The target is a helix-turn-helix transcriptional regulator from Fusobacterium, or possibly one domain of it.

Target sequence: MKGDLSKFLAIKRIENNENLFDMARKLDISIAYLSSIENGKREIPRDFFEKIKKNYNLNLSEEEKLKKIISYTKKIVIDMKELSEDRKDISLRYARKIQSLSEEKLRKLREILWEEENDDDFE

Starting nanobody, numbered sequentially along the chain: QVQLQESGGGLVQAGGSLRLSCAASGNVSSISAMGWYRQAPGKEREFVAGISGGFTVYADSVKGRFTISRDNAKNTVYLQMNSLKPEDTAVYYCAAVLYFSTRIYWGQGTQVTVSS

Structure prediction before any mutation:
Amino acid sequence: MKGDLSKFLAIKRIENNENLFDMARKLDISIAYLSSIENGKREIPRDFFEKIKKNYNLNLSEEEKLKKIISYTKKIVIDMKELSEDRKDISLRYARKIQSLSEEKLRKLREILWEEENDDDFE
Amino acid sequence: QVQLQESGGGLVQAGGSLRLSCAASGNVSSISAMGWYRQAPGKEREFVAGISGGFTVYADSVKGRFTISRDNAKNTVYLQMNSLKPEDTAVYYCAAVLYFSTRIYWGQGTQVTVSS
Repeated sequence: MKGDLSKFLAIKRIENNENLFDMARKLDISIAYLSSIENGKREIPRDFFEKIKKNYNLNLSEEEKLKKIISYTKKIVIDMKELSEDRKDISLRYARKIQSLSEEKLRKLREILWEEENDDDFE
Repeated sequence: QVQLQESGGGLVQAGGSLRLSCAASGNVSSISAMGWYRQAPGKEREFVAGISGGFTVYADSVKGRFTISRDNAKNTVYLQMNSLKPEDTAVYYCAAVLYFSTRIYWGQGTQVTVSS
């Protein structure tokens, strides 16, 4: 099967006795557009979470799951222009290394980033 | 095109257990989700449980008592039904949704009867 968004949407379709056409109609989008979103060929639109929530009456657990799925498909862009030289260097090294970090180094990086726990750090 | 065949229904006393199976054949690689519906006499068909990959969902009336699972090697979905009640008496239908298909595929159904 496809990625996590595709699986999430497929489960909502079978739960509601719907096919892809039924879901596209409910969300007021074309079948082609919905398919492209599910296959990762298009960015997930900004209002997609709210459309799903509104039309499928998600419980809190499902909302949290969908938010995480959507956030993990985003590209994150770091604008270097306003960064100090050290921050530019770290950002570039992060971008190069993040996919290949060992589990031990990833754990250490996680410890550093989670040291500043507050409500505004991460959506 | 997929074909769905249910099995495992029968008569069981209240409090007992049954395990339903749904074997899928045909274009099984296109299946995006599978699930179970049920229909009691005089009632509309209602959703019971669904599975897609590691994601599962249950109707409120069966949460904690029923478990849906899938054996991908056998293309078979199971419904483990525990703590059965007379209200669970129904014909149980397997359903499948294919990726990009406008059709929902149904099995023929298997009768589950729970006696008091």

All structures and effects on binding here are computed predictions, not measurements.

The first mutant carries V28->T, at a CDR1 position with no steady hold on the target. Predicted binding is essentially unchanged. Threonine makes no lasting contact either, which probably explains the indifference, and the starting design remains the reference.

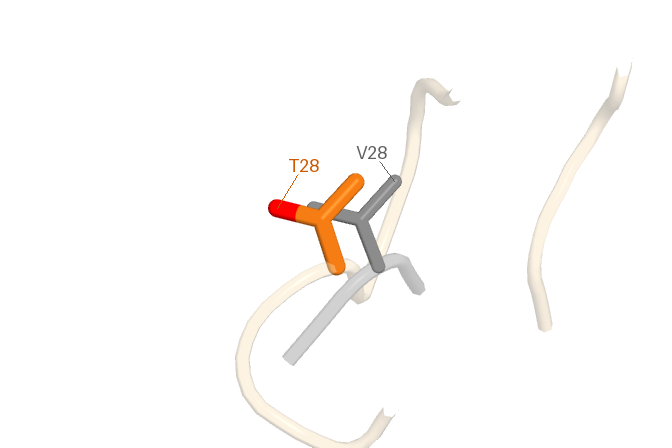
V28->T, with no target residue near enough to draw; in all close-ups, old side chains are gray, new ones orange and target residues blue. These views use one predicted model apiece and draw its polar contacts as dashes; the text follows the consensus of the predictions, so the two can differ.

Next, S32->N in CDR1 is paired with I104->Y in CDR3. The serine grazes target A10 and R13, and the isoleucine rests on target N17 and E18. The pair is predicted to boost binding and becomes the reference. N32 hydrogen-bonds to the side chain and backbone of target S6 and packs on A10. Y104 extends its packing to target I14 and N19 and hydrogen-bonds to the I14 backbone, while binder V97 loses its packing on I14. Longer polar side chains plausibly reach more partners, though the credit cannot be divided.

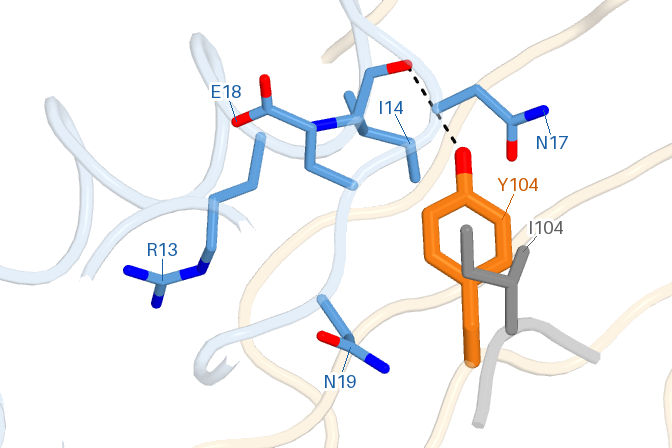
I104->Y beside target R13, I14, N17, E18 and N19.

G35->T and Y99->R replace a CDR1 glycine that brushes target I14 and a CDR3 tyrosine lying against target K2. The result is a large predicted loss, with no reliable binding pose. Threonine may crowd I14, or arginine may be repelled by the target's nearby lysines.

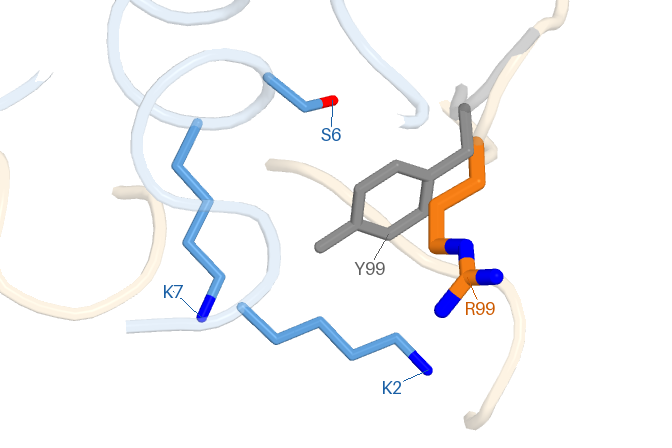
Y99->R near target K2, S6 and K7.

Within CDR3, F100->G removes a ring that touches target N39, and Y104->I removes the tyrosine spanning target I14 and N17 to N19. The model sees little difference, and the reference stays. G100 has no steady contact, and I104 keeps only target N17 and E18. Binder V97 takes up packing on I14 as binder A33 loses it. Neither ring appears essential.

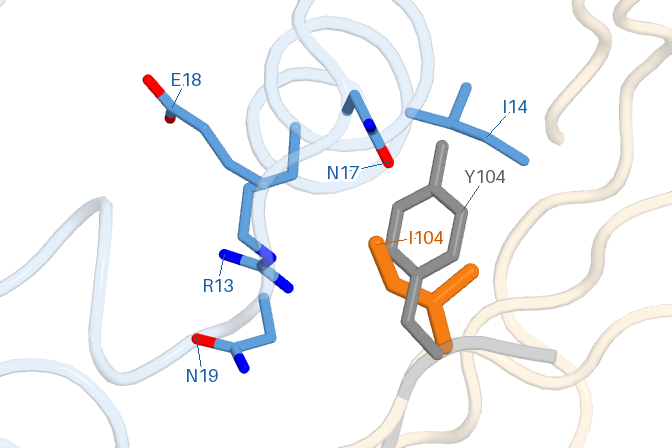
Y104->I beside target R13, I14, N17, E18 and N19.

F55->P comes with Y104->E. In CDR2, F55 lies across target D4, K7, F8, K65 and I69, while Y104 covers the target's I14 and adjoining loop. This mutant is far less likely to bind, by the model, and finds no convincing pose. Proline gives up a broad aromatic surface and could distort CDR2, while glutamate would bring negative charge near target E18.

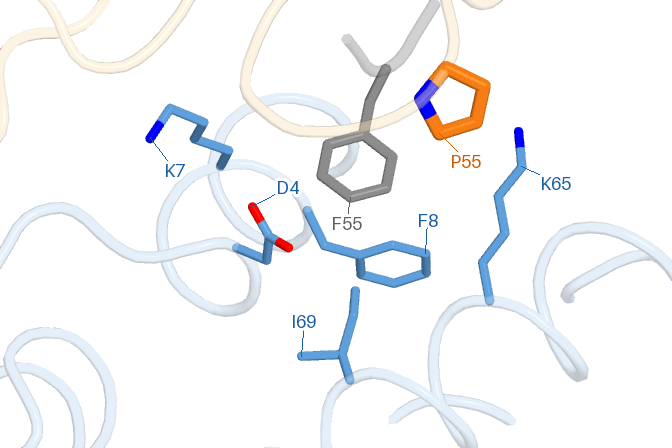
F55->P, laid onto the reference pose, with target D4, K7, F8, K65 and I69.

N32->S takes away the asparagine bonded to target S6, and S52->L changes a CDR2 serine nestled against target K7 and I11. Predicted binding falls sharply, and the model cannot place the nanobody with confidence. Since the starting design docks with S32, suspicion falls more on leucine, which may be too large for its site.

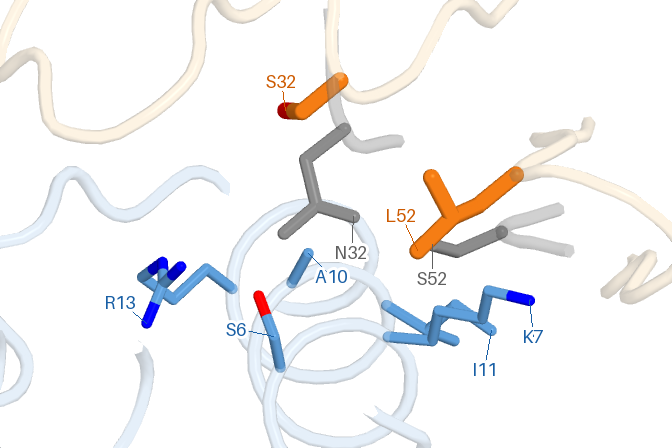
S52->L and N32->S near target S6, K7, A10, I11 and R13.

T102->N and Y104->M both lie in CDR3. The threonine makes a backbone hydrogen bond with target N19 and packs on F21; the tyrosine bonds to the backbone of target I14. Predicted binding holds about level, leaving the reference in place. N102 only skims target N19 and L20, while M104 packs on target I14 and N17. The lost hydrogen bonds seem dispensable, perhaps because methionine and binder V97 cover I14.

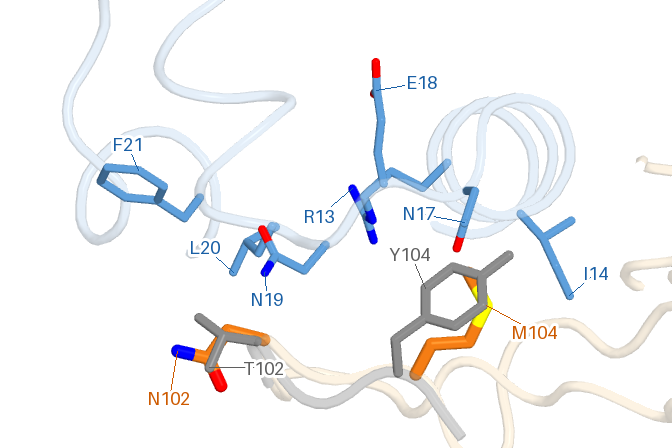
Y104->M and T102->N alongside target R13, I14 and N17 to F21.

G35->W and A96->F, the latter at the base of CDR3, enlarge two residues that only just reach target I14. This is a far poorer predicted binder, without a credible pose. The rings may fill the space I14 needs or disturb the nanobody's own packing.

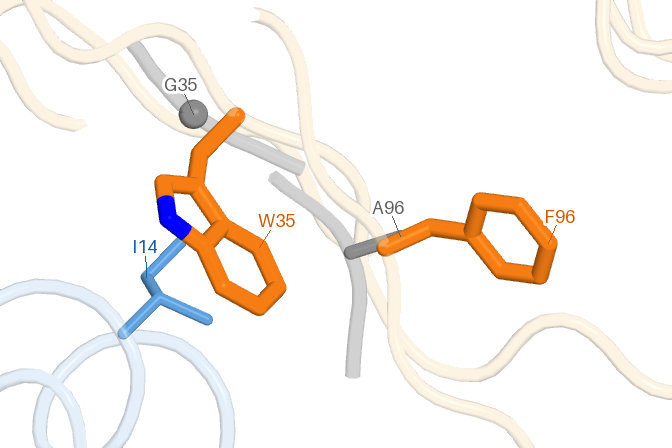
G35->W and A96->F with target I14.

A33->W alters a CDR1 alanine sitting on target A10 and I14, and Y104->V shortens the tyrosine that also meets I14. Together they are predicted to diminish binding greatly, and no dependable pose emerges. Because the similar isoleucine is tolerated at 104, the likelier cause is tryptophan wedged against the target helix.

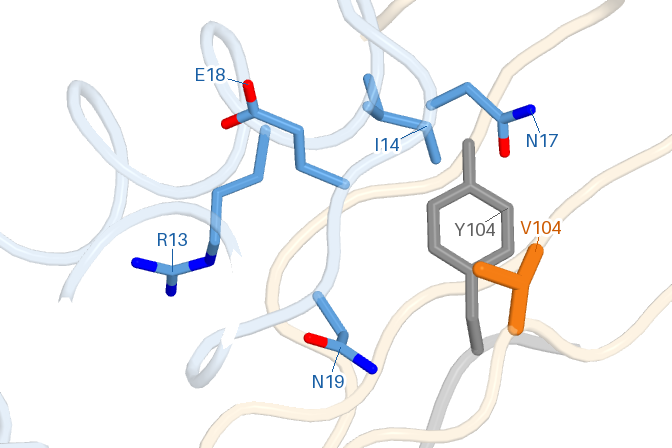
Y104->V, laid onto the reference pose, with target R13, I14, N17, E18 and N19.

In G35->F with S101->F, the old residues make only glancing contact, glycine with target I14 and the CDR3 serine with target L20. The predicted loss is severe, and the docking is unresolved. Every larger residue at 35 accompanies such a collapse, suggesting a lack of room, although each comes with a second substitution.

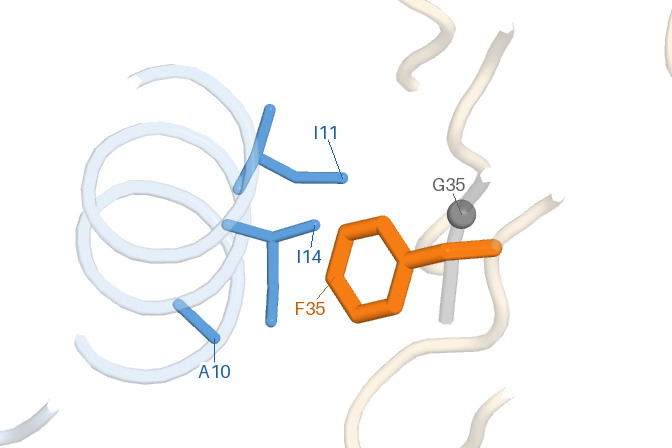
G35->F near target A10, I11 and I14.

F55->S and Y104->K remove the ring over target F8 and I69 and the ring beside target I14. By the model, this mutant is less likely to bind. S55 hydrogen-bonds to target K65 and K104 to target N17, while binder Y37 loses its bond to the N17 backbone. A polar contact probably cannot replace the surface F55 buries, though the lysine may contribute to the loss.

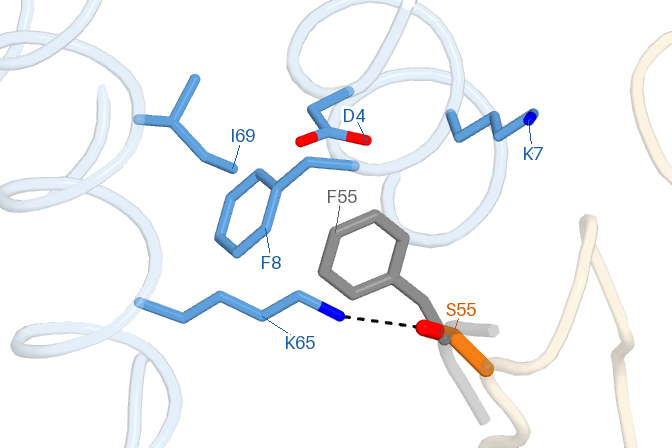
F55->S with target D4, K7, F8, K65 and I69.

G53->R changes a CDR2 glycine on the fringe of target K7. It gives a poorer predicted binder. Arginine packs on K7, but binder Y37 and Y104 lose their bonds to the backbone of target N17 and I14, with Y104 switching to R13. Adjacent positive charges may be unfavorable, or the turn may need glycine's flexibility.

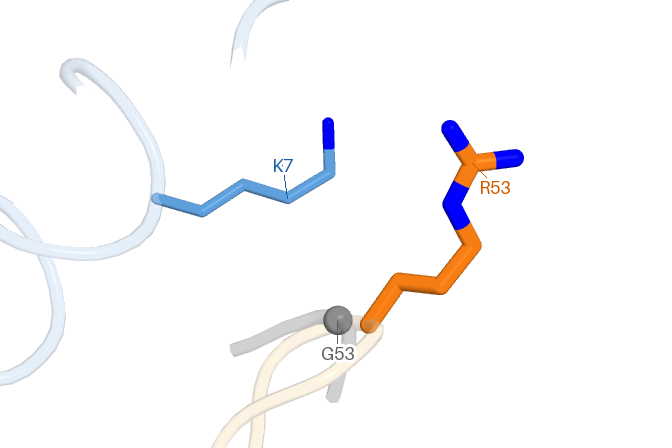
G53->R next to target K7.

S52->G strips the side chain touching target K7 and I11, while V97->L lengthens a CDR3 valine in light contact with target A10, I14 and E18. The outcome is a predicted loss. G52 hardly reaches its neighbors, L97 presses on target A10, R13 and I14, and binder Y104 gains bonds to the R13 and E18 backbones. The added contacts may fail to offset a gap at 52, or leucine may itself crowd the helix.

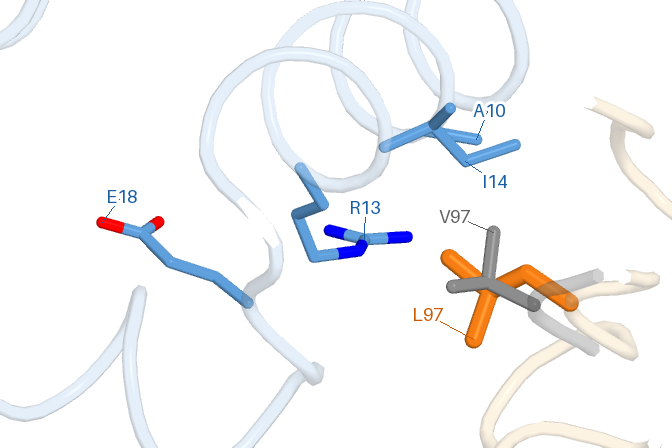
V97->L among target A10, R13, I14 and E18.

A33->R and Y104->K put positive charges in place of the alanine on target A10 and I14 and the tyrosine along target N17 to N19. They are predicted to diminish binding. The pose shifts: R33 hydrogen-bonds to the backbone of target E18, K104 forms a salt bridge with target D22, and binder N32 loses target S6 and A10. Arginine probably cannot fit the alanine's site, and the new pairings apparently do not compensate.

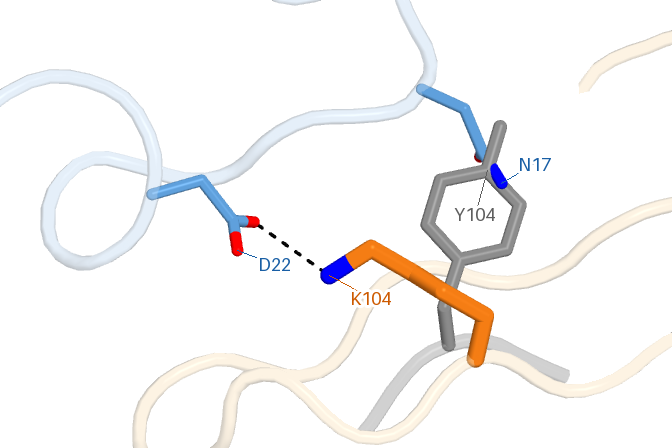
Y104->K with target N17 and D22, the old binder laid onto the new pose.

A33->Y again changes the residue against target A10 and I14, this time with I51->L in CDR2, where isoleucine scarcely meets target I11. Binding is predicted to drop steeply, with no trustworthy pose. The exchange at 51 is chemically mild, so bulk at 33 is the likelier cause.

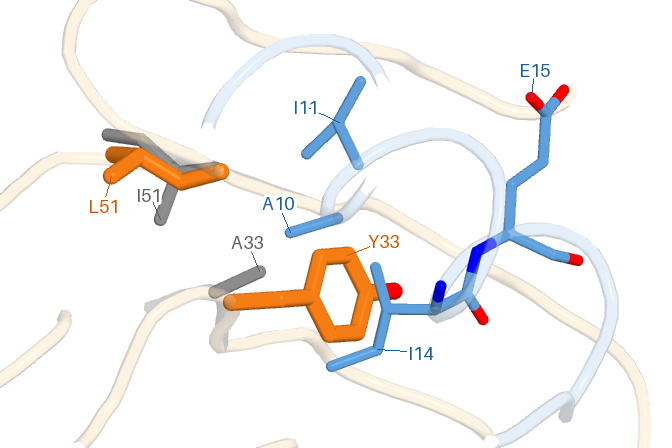
A33->Y and I51->L, laid onto the reference pose, with target A10, I11, I14 and E15.

A33->L tests the alanine facing target A10 and I14 on its own. The model rates this mutant less likely to bind. Leucine adds packing on target I11, but binder Y37, in the framework, loses its bonds to the backbone of target I14 and N17. Even a hydrophobic enlargement seems to disturb the fit, consistent with every other substitution at 33.

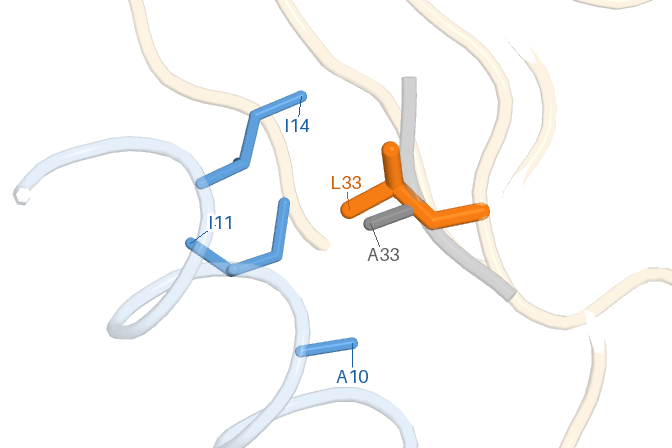
A33->L against target A10, I11 and I14.

F100->G returns with Y104->R, replacing the rings on target N39 and on the target's I14 and adjoining loop. There is no clear predicted gain or loss, so the reference stands. G100 brushes target L20 and S35, while R104 hydrogen-bonds to target N17 and the backbones of R13 and E18. Position 104 seems able to trade packing for polar contacts.

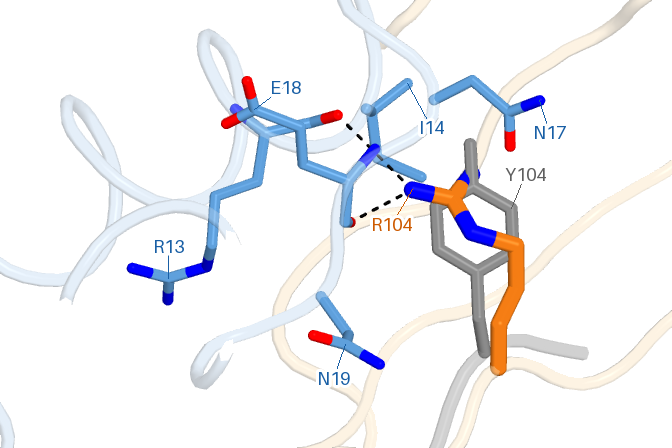
Y104->R beside target R13, I14, N17, E18 and N19.

M34->V changes a CDR1 methionine with only marginal contact to target I14. This is a better predicted binder and becomes the reference. Valine is just as marginal, but binder V97 now packs on target I14, Y99 bonds to target K7, and T102 packs on target N19. Meanwhile binder Y37 loses target N17, and Y104 loses its bond to the I14 backbone. Direct contacts do not explain the gain; position 34 usually points into the nanobody core, so valine may subtly reposition the loops.

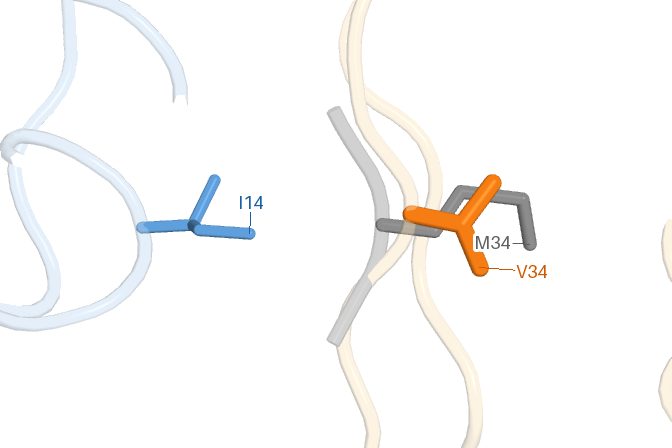
M34->V near target I14.

V97->D puts a carboxylate where valine packs on target I14. It brings a large predicted loss. Aspartate still touches I14 and forms a salt bridge with target R13, but binder F55 loses target I69 and binder Y99 loses its bond to target K7. Burying a charge against a hydrophobic side chain probably costs more than the salt bridge returns.

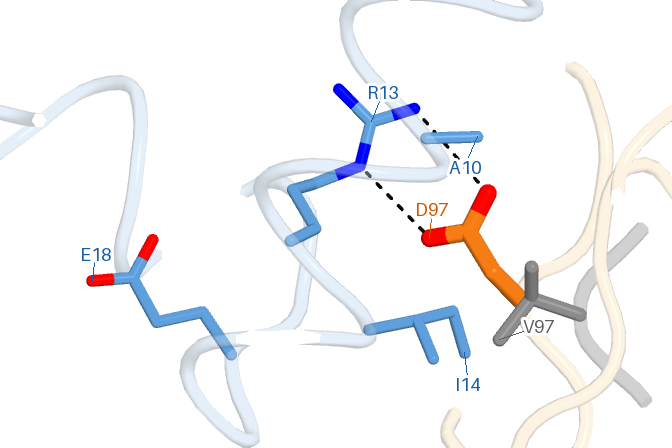
V97->D among target A10, R13, I14 and E18.

The best design carries S32->N, M34->V and I104->Y. It is a far better predicted binder than the start, with moderate confidence in its modelled interface.

Final sequence: QVQLQESGGGLVQAGGSLRLSCAASGNVSSINAVGWYRQAPGKEREFVAGISGGFTVYADSVKGRFTISRDNAKNTVYLQMNSLKPEDTAVYYCAAVLYFSTRYYWGQGTQVTVSS

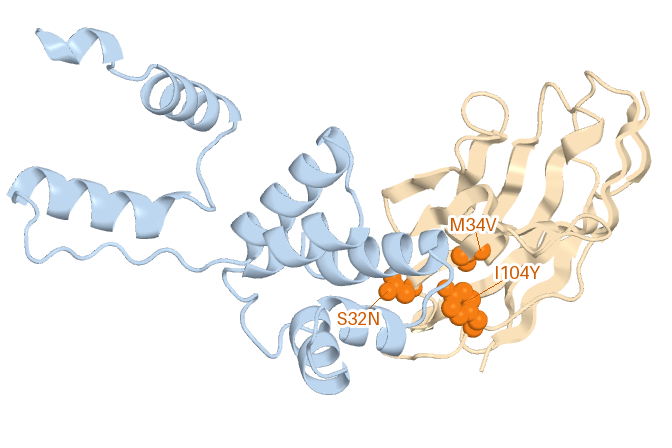
The final complex, with the target pale blue, the binder pale orange and side chains that differ from the start as orange spheres.

The predictions favor a close fit along the target helix bearing K7, A10, I11 and I14. Target I14 is the center, surrounded by binder A33, F47, V97 and Y104, with binder Y37 bonded to its backbone and binder V57 covering target I11 and E15. On the binder, they favor alanine at 33, glycine at 53, and valine at 34 and 97. Paired substitutions suggest, less firmly, keeping glycine at 35, serine at 52, asparagine at 32 for target S6, and phenylalanine at 55 for the patch around target F8 and I69.

Binder positions 28, 100, 102 and 104 look more forgiving, with tyrosine, isoleucine, methionine and arginine all accommodated at 104. The predictions argue against added bulk facing the helix, a negative charge at 97 and arginine beside target K7. A new hydrogen bond or salt bridge does not appear to make up for a disturbed fit around target I14.